Methionine is the signature residue of this site on the DUF4412 domain-containing protein from Elioraea. It recurs along the target's strands and in the neighbouring loops, making a broad, pliable, nonpolar surface with charged residues around it. The binder is a helical minibinder of 87 residues.

Target sequence: MRLAAALTVLALAAPAAAQEPPRIPTRDYAATYAMTGFRAEAPKTMRISFSAATRRQRIDMAEAGRDMSMIMELGGQRMWMLEHASRRAMELAPGAGPGGEMPAGSLEPDARLTRIGTDRVAGHACTVYRVVRQDQPPGTACVTGDGIMLRGEFEGGGRRGRMEATELSLAAQPRERFEVPADYRTMQMPAMPGQPPGRR

Starting binder sequence: SEEKEEIKKFLIASLSALANFVMATNGGQVPKSFFSKFSELLEKLIKVVDVDSPASKVLKKAISKLESADEDFDIEDILEEVFEELD

Co-folded model of the target and the binder:
Amino acid sequence: MRLAAALTVLALAAPAAAQEPPRIPTRDYAATYAMTGFRAEAPKTMRISFSAATRRQRIDMAEAGRDMSMIMELGGQRMWMLEHASRRAMELAPGAGPGGEMPAGSLEPDARLTRIGTDRVAGHACTVYRVVRQDQPPGTACVTGDGIMLRGEFEGGGRRGRMEATELSLAAQPRERFEVPADYRTMQMPAMPGQPPGRR
Amino acid sequence: SEEKEEIKKFLIASLSALANFVMATNGGQVPKSFFSKFSELLEKLIKVVDVDSPASKVLKKAISKLESADEDFDIEDILEEVFEELD
């Protein structure tokens, strides 16, 4: 048996590399989340929709009895707040939204992940990670191979908040869900003054 | 006017929804990176409302509280105060 047989054995024993999930979801999805362990004023449910092709996110929630949506383009380029009862929209200037480069409900790029198991949430398989973030207690997240967080549990301010999917659709999301409907009255927010030096 | 009042209500609801969403994804705390973004948004609102209005005073108070806050303060109390004064 020659060197070729040893090389063949090594080629057949391809290592199962542990890989972190994508920090930005790699496919379209829509998910409804139950929100627990937060203050009473926080939304009890949220629906998150994502378009991988346009890198846009939509979040639907009820706020003070108002059905609200937020549409954002990743990278902080464009953001709209929508109120559906009045059919009004507010376009925010670049850089005004939360998070900037990352979609809402995603893991920050500098978070350290340790794989601790697997689970199923809303009928879908996900990998459970312990999540270490800067200046925060460790948390856990169950994330699909496509980078969709189906469960997040994080502690802060003496509370342990939990975000868990009750429903997940992997269907393609229509482009119009990430646009302000034509019958909405869109307003522009004035350009922001620059942030004072040294306050970032 | 009625339009100014509707715009004010819409801005309040939008800010409250945004803050609640950030808290929901961060274990009930507002991360420090959000404080500067949220303060910038409140400064934009000040430019939309009259400088001498009750709304302007509430927004300036909220900005001051956010800039002086640590991670343990309750953003929901600040938003509730803003919401009460602006409604």

All structures and effects described here are computed predictions, and none has been confirmed by experiment.

At the start, the binder's helix 1 lies across the target's strands, with F10 against target M81, M90 and their neighbours, and F21 against target M46, I59 and M70. Helix 2 meets target L92 and the stretch from M189 to P193. Each design below makes one substitution in the running best, which is initially this starting binder.

E40Q removes the charge from a helix 2 glutamate that rests against target M192. In the E40Q variant, predicted recognition of the target is intact. The glutamine finds no lasting partner, which suggests that the M192 contact contributes little in this pose. The starting binder remains the running best.

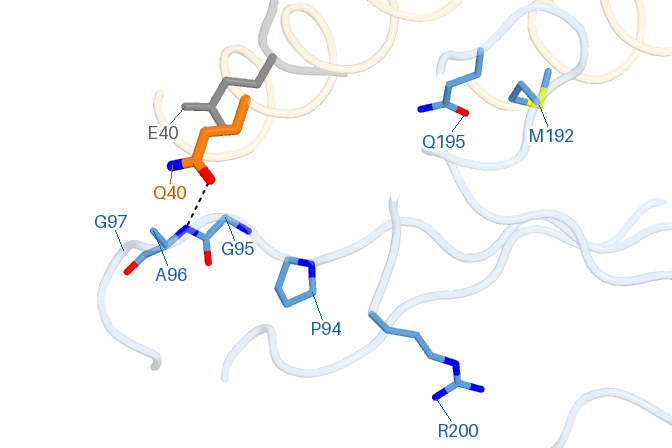
E40Q near target P94, G95 and M192, with the old side chain in gray, the new one in orange and target residues in blue. In every panel, a dashed line is a polar contact in that particular model; the text goes by what most predictions agree on, which may be fewer bonds.

A24Y enlarges a helix 1 alanine that touches target F38. With A24Y, the modelled hold of the binder on the target is essentially unchanged. The tyrosine lies against target M35, F38, A42, P43 and M46 and hydrogen-bonds to the P43 backbone. The ring evidently fits, but the added contacts bring no clear benefit, and it is not kept.

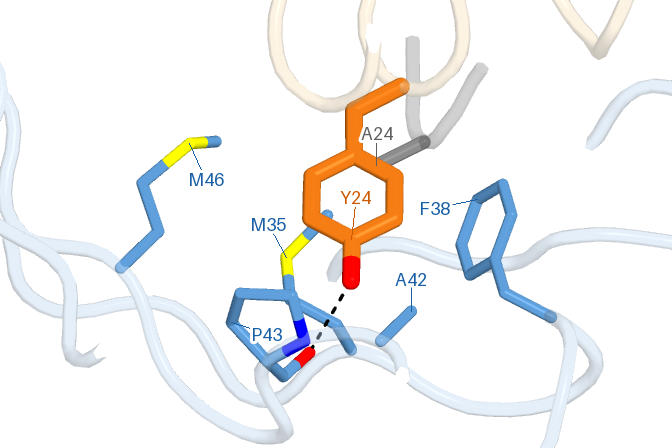
A24Y among target M35, F38, A42, P43 and M46.

D77S replaces a helix 4 aspartate that has no stable contact with the target. Swapping in D77S is expected to leave an about equally good binder. The serine is also out of contact, so the interface probably has little way of sensing the difference. The running best stays as it is.

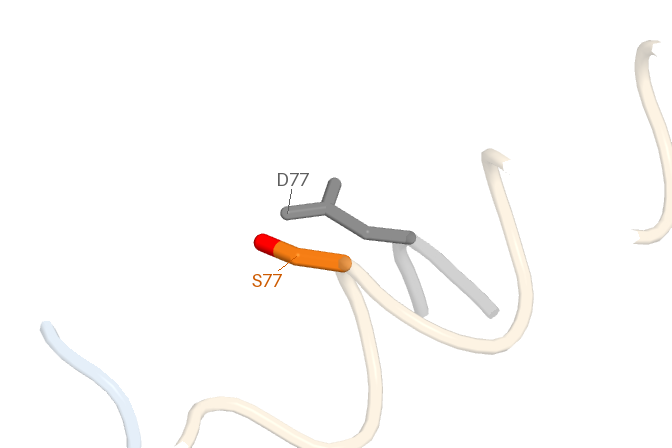
D77S, with the old binder laid onto the new pose and no target residue close enough to draw.

A13S adds a hydroxyl to a helix 1 alanine that sits on target M68. The modelling suggests that A13S does not appreciably affect recognition of the target. Serine keeps the M68 contact, probably because it is nearly as small as alanine. It is not carried forward.

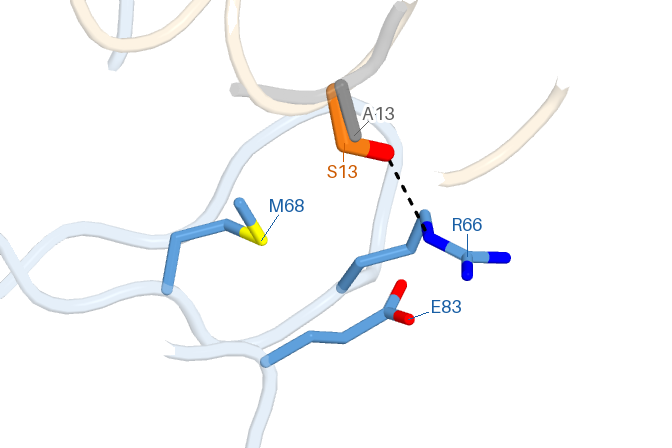
A13S beside target R66, M68 and E83.

E40N puts a shorter, neutral side chain in place of the binder glutamate that leans on target M192. The prediction is that E40N makes the binder engage the target no differently. Asparagine still touches M192. Together with E40Q, this suggests that neither charge nor length matters much here in the starting pose, and E40 stays.

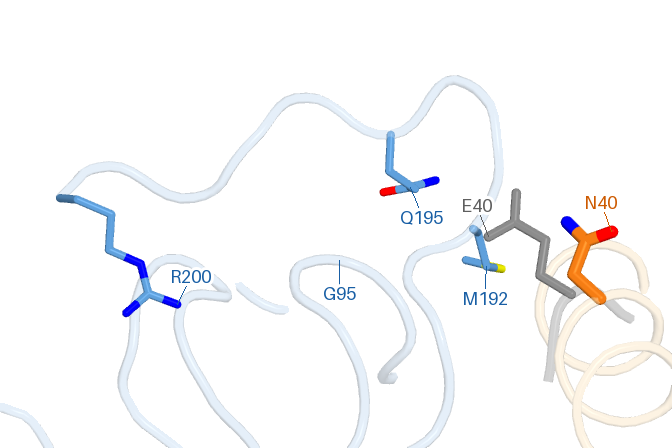
E40N near target G95, M192, Q195 and R200.

N20S shortens a helix 1 asparagine that contacts target A42 and P43 and hydrogen-bonds to target E63. Predicted affinity for the N20S variant stays about the same. Serine retains only the P43 contact, so the hydrogen bond appears dispensable in this setting. The starting binder is still the running best.

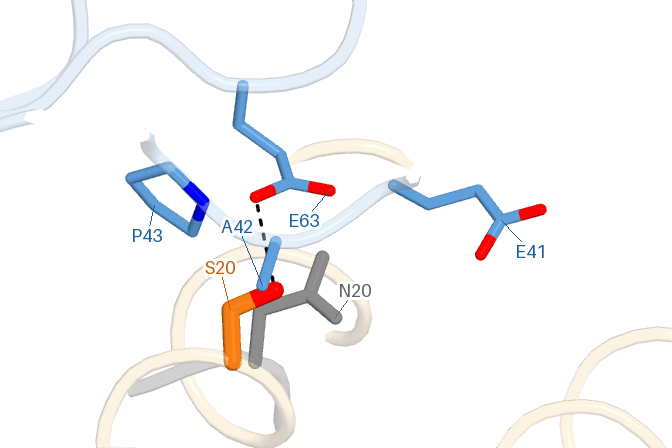
N20S beside target A42, P43 and E63.

K47S trims a helix 2 lysine that lies against target P193. In the K47S variant, predicted recognition of the target is far better. The serine only grazes target M189 and M192, but the pose shifts. Binder I7 gains target M189 and P190, and binder L18 gains target M79, while binder E3 loses its salt bridge to target R185 and binder S16 its packing on target E63. The benefit probably comes from this reseating, which the long lysine may have obstructed. K47S becomes the running best.

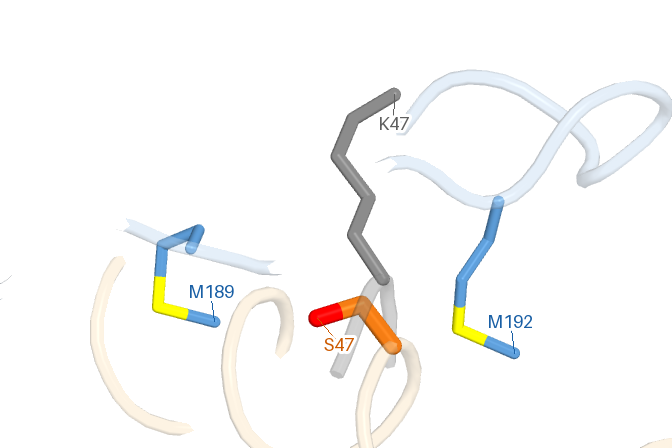
K47S near target M189 and M192, with the old binder laid onto the new pose.

E40N is now made on the K47S background, where binder E40 lies against target L92 and A93 and hydrogen-bonds to the A93 backbone. With E40N, the computed hold on the target loosens sharply. The asparagine touches M192 instead, the pose shifts again, and binder I7 loses target M189 and P190. Glutamate's longer reach probably helps secure the K47S pose, so a substitution that is harmless in one arrangement can be costly in another. E40 is retained.

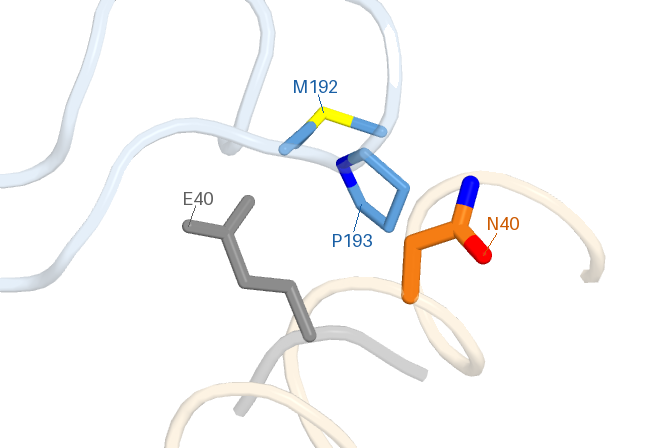
E40N near target M192 and P193, with the old binder laid onto the new pose.

F10R puts a charge in place of the helix 1 ring that nestles among target M81, L82, E83, R88, A89, M90 and M187. Swapping in F10R is predicted to leave a weaker binder. Arginine forms a salt bridge with E83 and still touches R88 and M187, but it gives up M81, L82, A89 and M90 and sits near the positive charges of target R66 and R88. Lost nonpolar packing and repulsion likely outweigh the ion pair. K47S remains the running best.

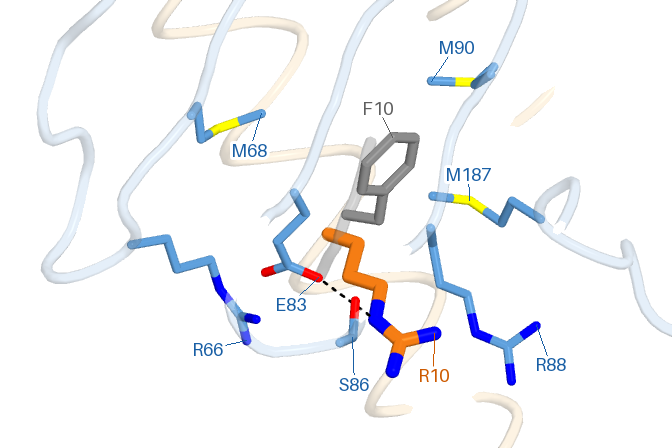
F10R among target R66, E83, R88, M90 and M187.

A24W installs the largest side chain where the binder's alanine touches target F38. The modelling suggests that A24W severely hinders recognition of the target. Tryptophan contacts target M35, F38, M46 and M61, while binder L18, F21 and F34 lose target M70, M46 and M79, respectively. The indole may crowd its neighbours out of place. Tyrosine is tolerated on the starting binder, so the trouble could lie in tryptophan's greater bulk or in the altered pose. A24 stays.

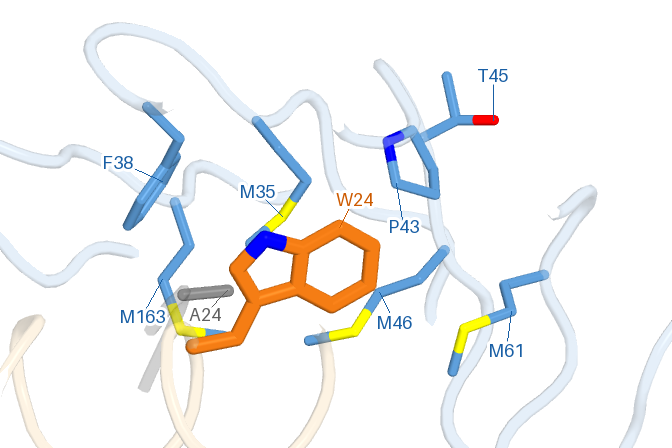
A24W among target M35, F38, M46 and M61.

E43H changes a helix 2 glutamate with no persistent partner on the target. E43H is expected to make the binder engage the target no differently. Histidine finds no partner either, consistent with a position outside the interface, and it is not adopted.

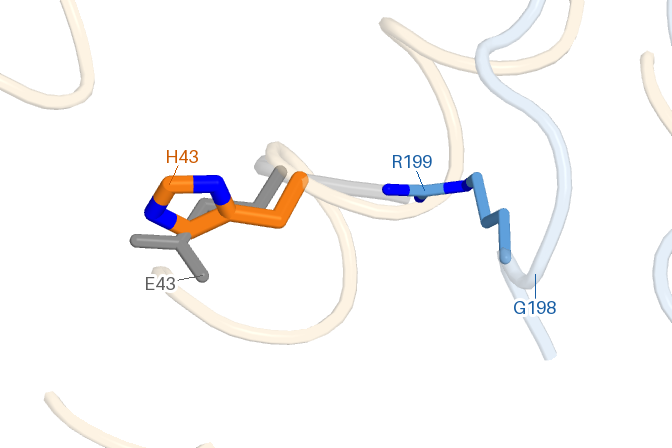
E43H near target G198 and R199.

F21D replaces the helix 1 ring that contacts target M46, I59, M70 and A104 with a small acid. Predicted affinity for the F21D variant goes down. Aspartate reaches only I59 and M70, and the nearby binder residues A17, N20 and A24 each lose a contact. A carboxylate probably underfills this nonpolar patch and is costly to strip of water. The running best keeps F21.

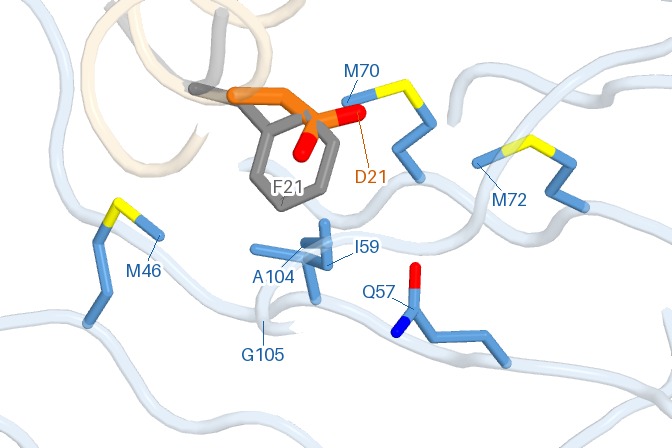
F21D among target M46, I59, M70 and A104.

K4Y places a ring near the start of helix 1, where the lysine makes no regular contact with the target. In the K4Y variant, modelled recognition of the target is much as before. Tyrosine rests on target P190 and M192, but this peripheral loop contact seems to add little. K47S alone is still the running best.

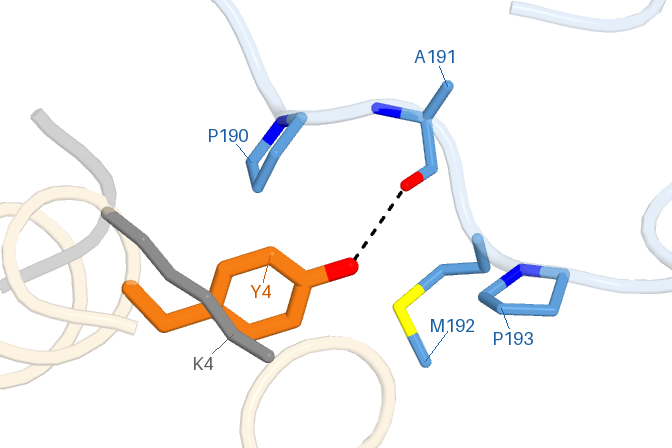
K4Y beside target P190, A191, M192 and P193.

E76L makes a helix 4 position nonpolar, replacing a glutamate that lies against target R39 and R159 and forms a salt bridge with R159. With E76L, the predicted hold on the target tightens. Leucine contacts target F38 and R159. Binder A19 also gains F38, and binder N20 leaves target A42 and P43 to touch target K44 and hydrogen-bond to the F38 backbone. A nonpolar cluster around F38 is plausibly worth more than the lost salt bridge. K47S+E76L becomes the running best.

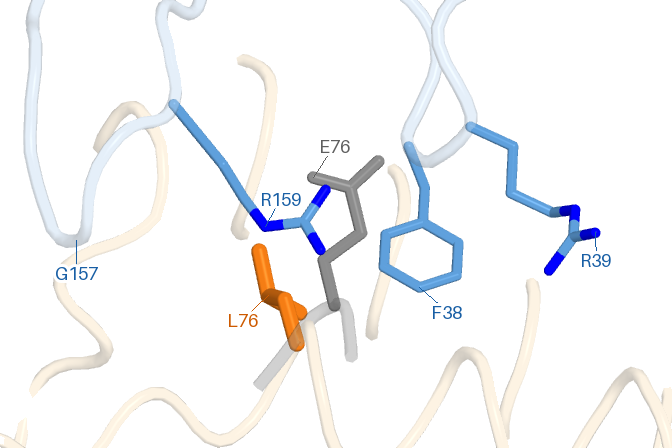
E76L beside target F38, R39 and R159.

N20F substitutes a ring for the binder asparagine that now touches target K44 and hydrogen-bonds to target E63 and the F38 backbone. Swapping in N20F is expected to leave a weaker binder. Phenylalanine lies on target A42 and P43 without either hydrogen bond, and binder A19 loses F38. Since serine gives up the E63 bond harmlessly on the starting binder, the likelier causes are the ring's bulk and the disturbed arrangement around F38. N20 is kept.

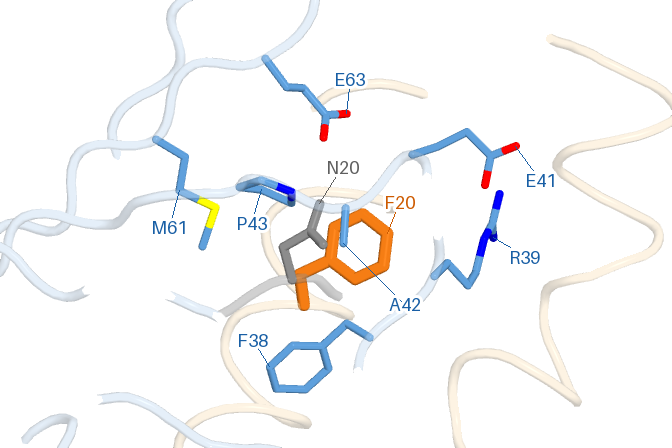
N20F near target F38, A42, P43 and E63.

K44F changes a lysine in the binder's helix 2 that lies along target M90 and M189. The modelling suggests that K44F has little effect on recognition of the target. The ring keeps both contacts and adds target M187, Q188 and P190, while binder I7 loses M189. The gains and losses may roughly cancel, and the running best does not change.

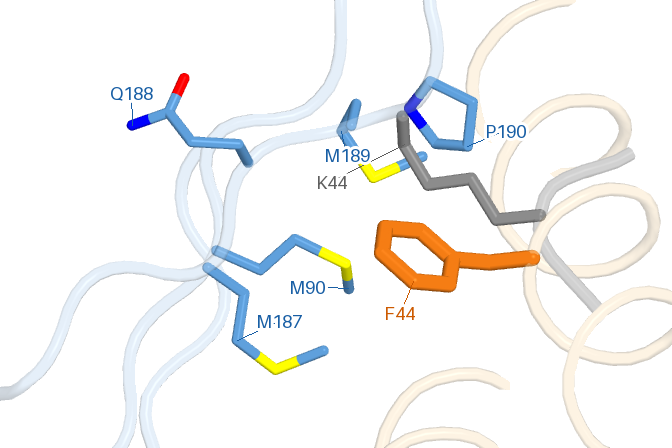
K44F against target M90, M187, Q188, M189 and P190.

L41I moves the branch point of a helix 2 side chain that touches target L92. By prediction, L41I makes the binder engage the target no differently. Isoleucine keeps the L92 contact, so either aliphatic shape seems to serve. The running best retains leucine.

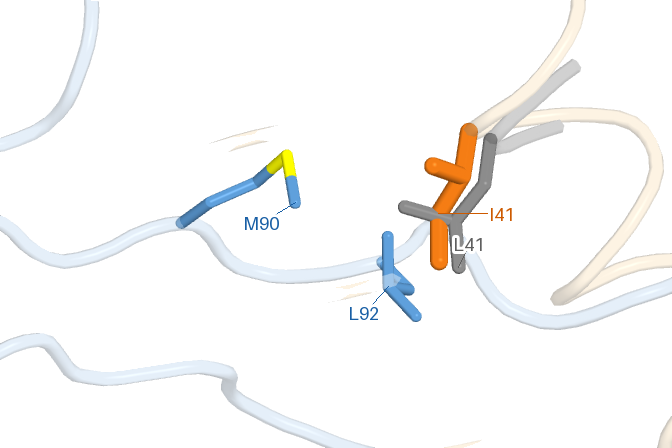
L41I beside target M90 and L92.

N26G removes the side chain at the end of helix 1, where the binder's backbone hydrogen-bonds to target R133. Predicted affinity for the N26G variant stays about the same. Glycine preserves the bond, as is reasonable for an interaction that needs only the main chain. The substitution is not carried forward.

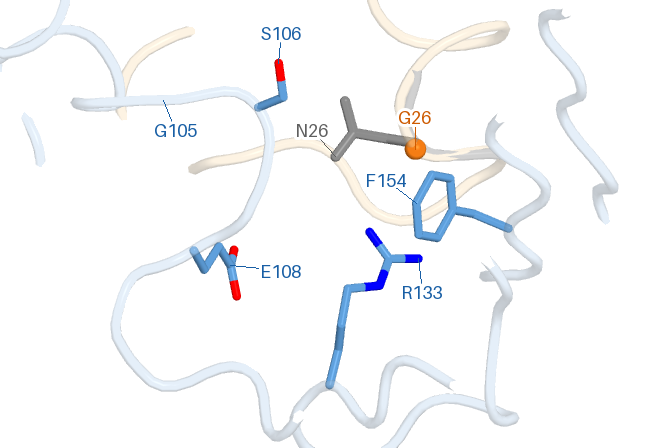
N26G near target S106, E108, R133 and F154.

The best design overall is K47S+E76L. It is predicted to bind far better than the starting binder, and its interface is modelled with confidence.

Final binder sequence: SEEKEEIKKFLIASLSALANFVMATNGGQVPKSFFSKFSELLEKLISVVDVDSPASKVLKKAISKLESADEDFDILDILEEVFEELD

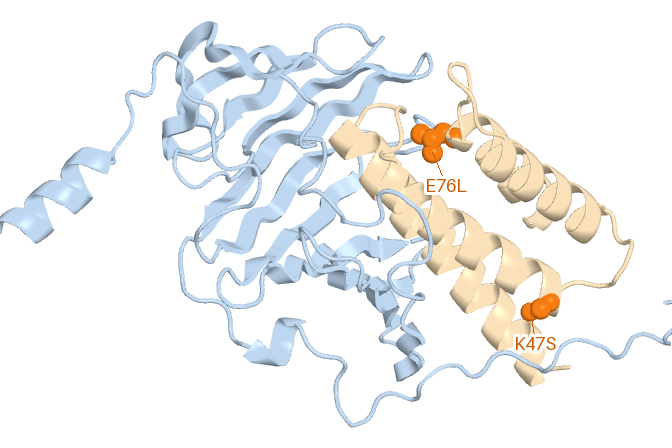
The whole final complex, with the target in pale blue, the binder in pale orange and the side chains that differ from the start as orange spheres.

For this target, the predictions favor a helix that covers the methionine-rich strands with nonpolar side chains. Binder F10, against target M81, M90 and M187, and binder F21, against target M46, I59 and M70, both fare better as aromatic rings than as the charged residues tried. Alanine or serine suits position 13 over target M68. On helix 2, the favored combination is a small serine at 47, a glutamate at 40 that reaches the target's A93 backbone, and an aliphatic residue at 41 against target L92. Around target F38, the predictions prefer leucine at binder position 76 and a compact hydrogen-bonding asparagine at 20.

They argue against charge at binder positions 10 and 21, tryptophan at 24, phenylalanine at 20, and shortening E40 to asparagine once S47 is present. Added rings at 4 and 44 make more contacts without a predicted gain, and positions 26, 43 and 77 tolerate the substitutions tried, though 77 is tested only in the starting pose and pairs with target R159 in the final one. A position's tolerance is best checked again whenever the pose moves.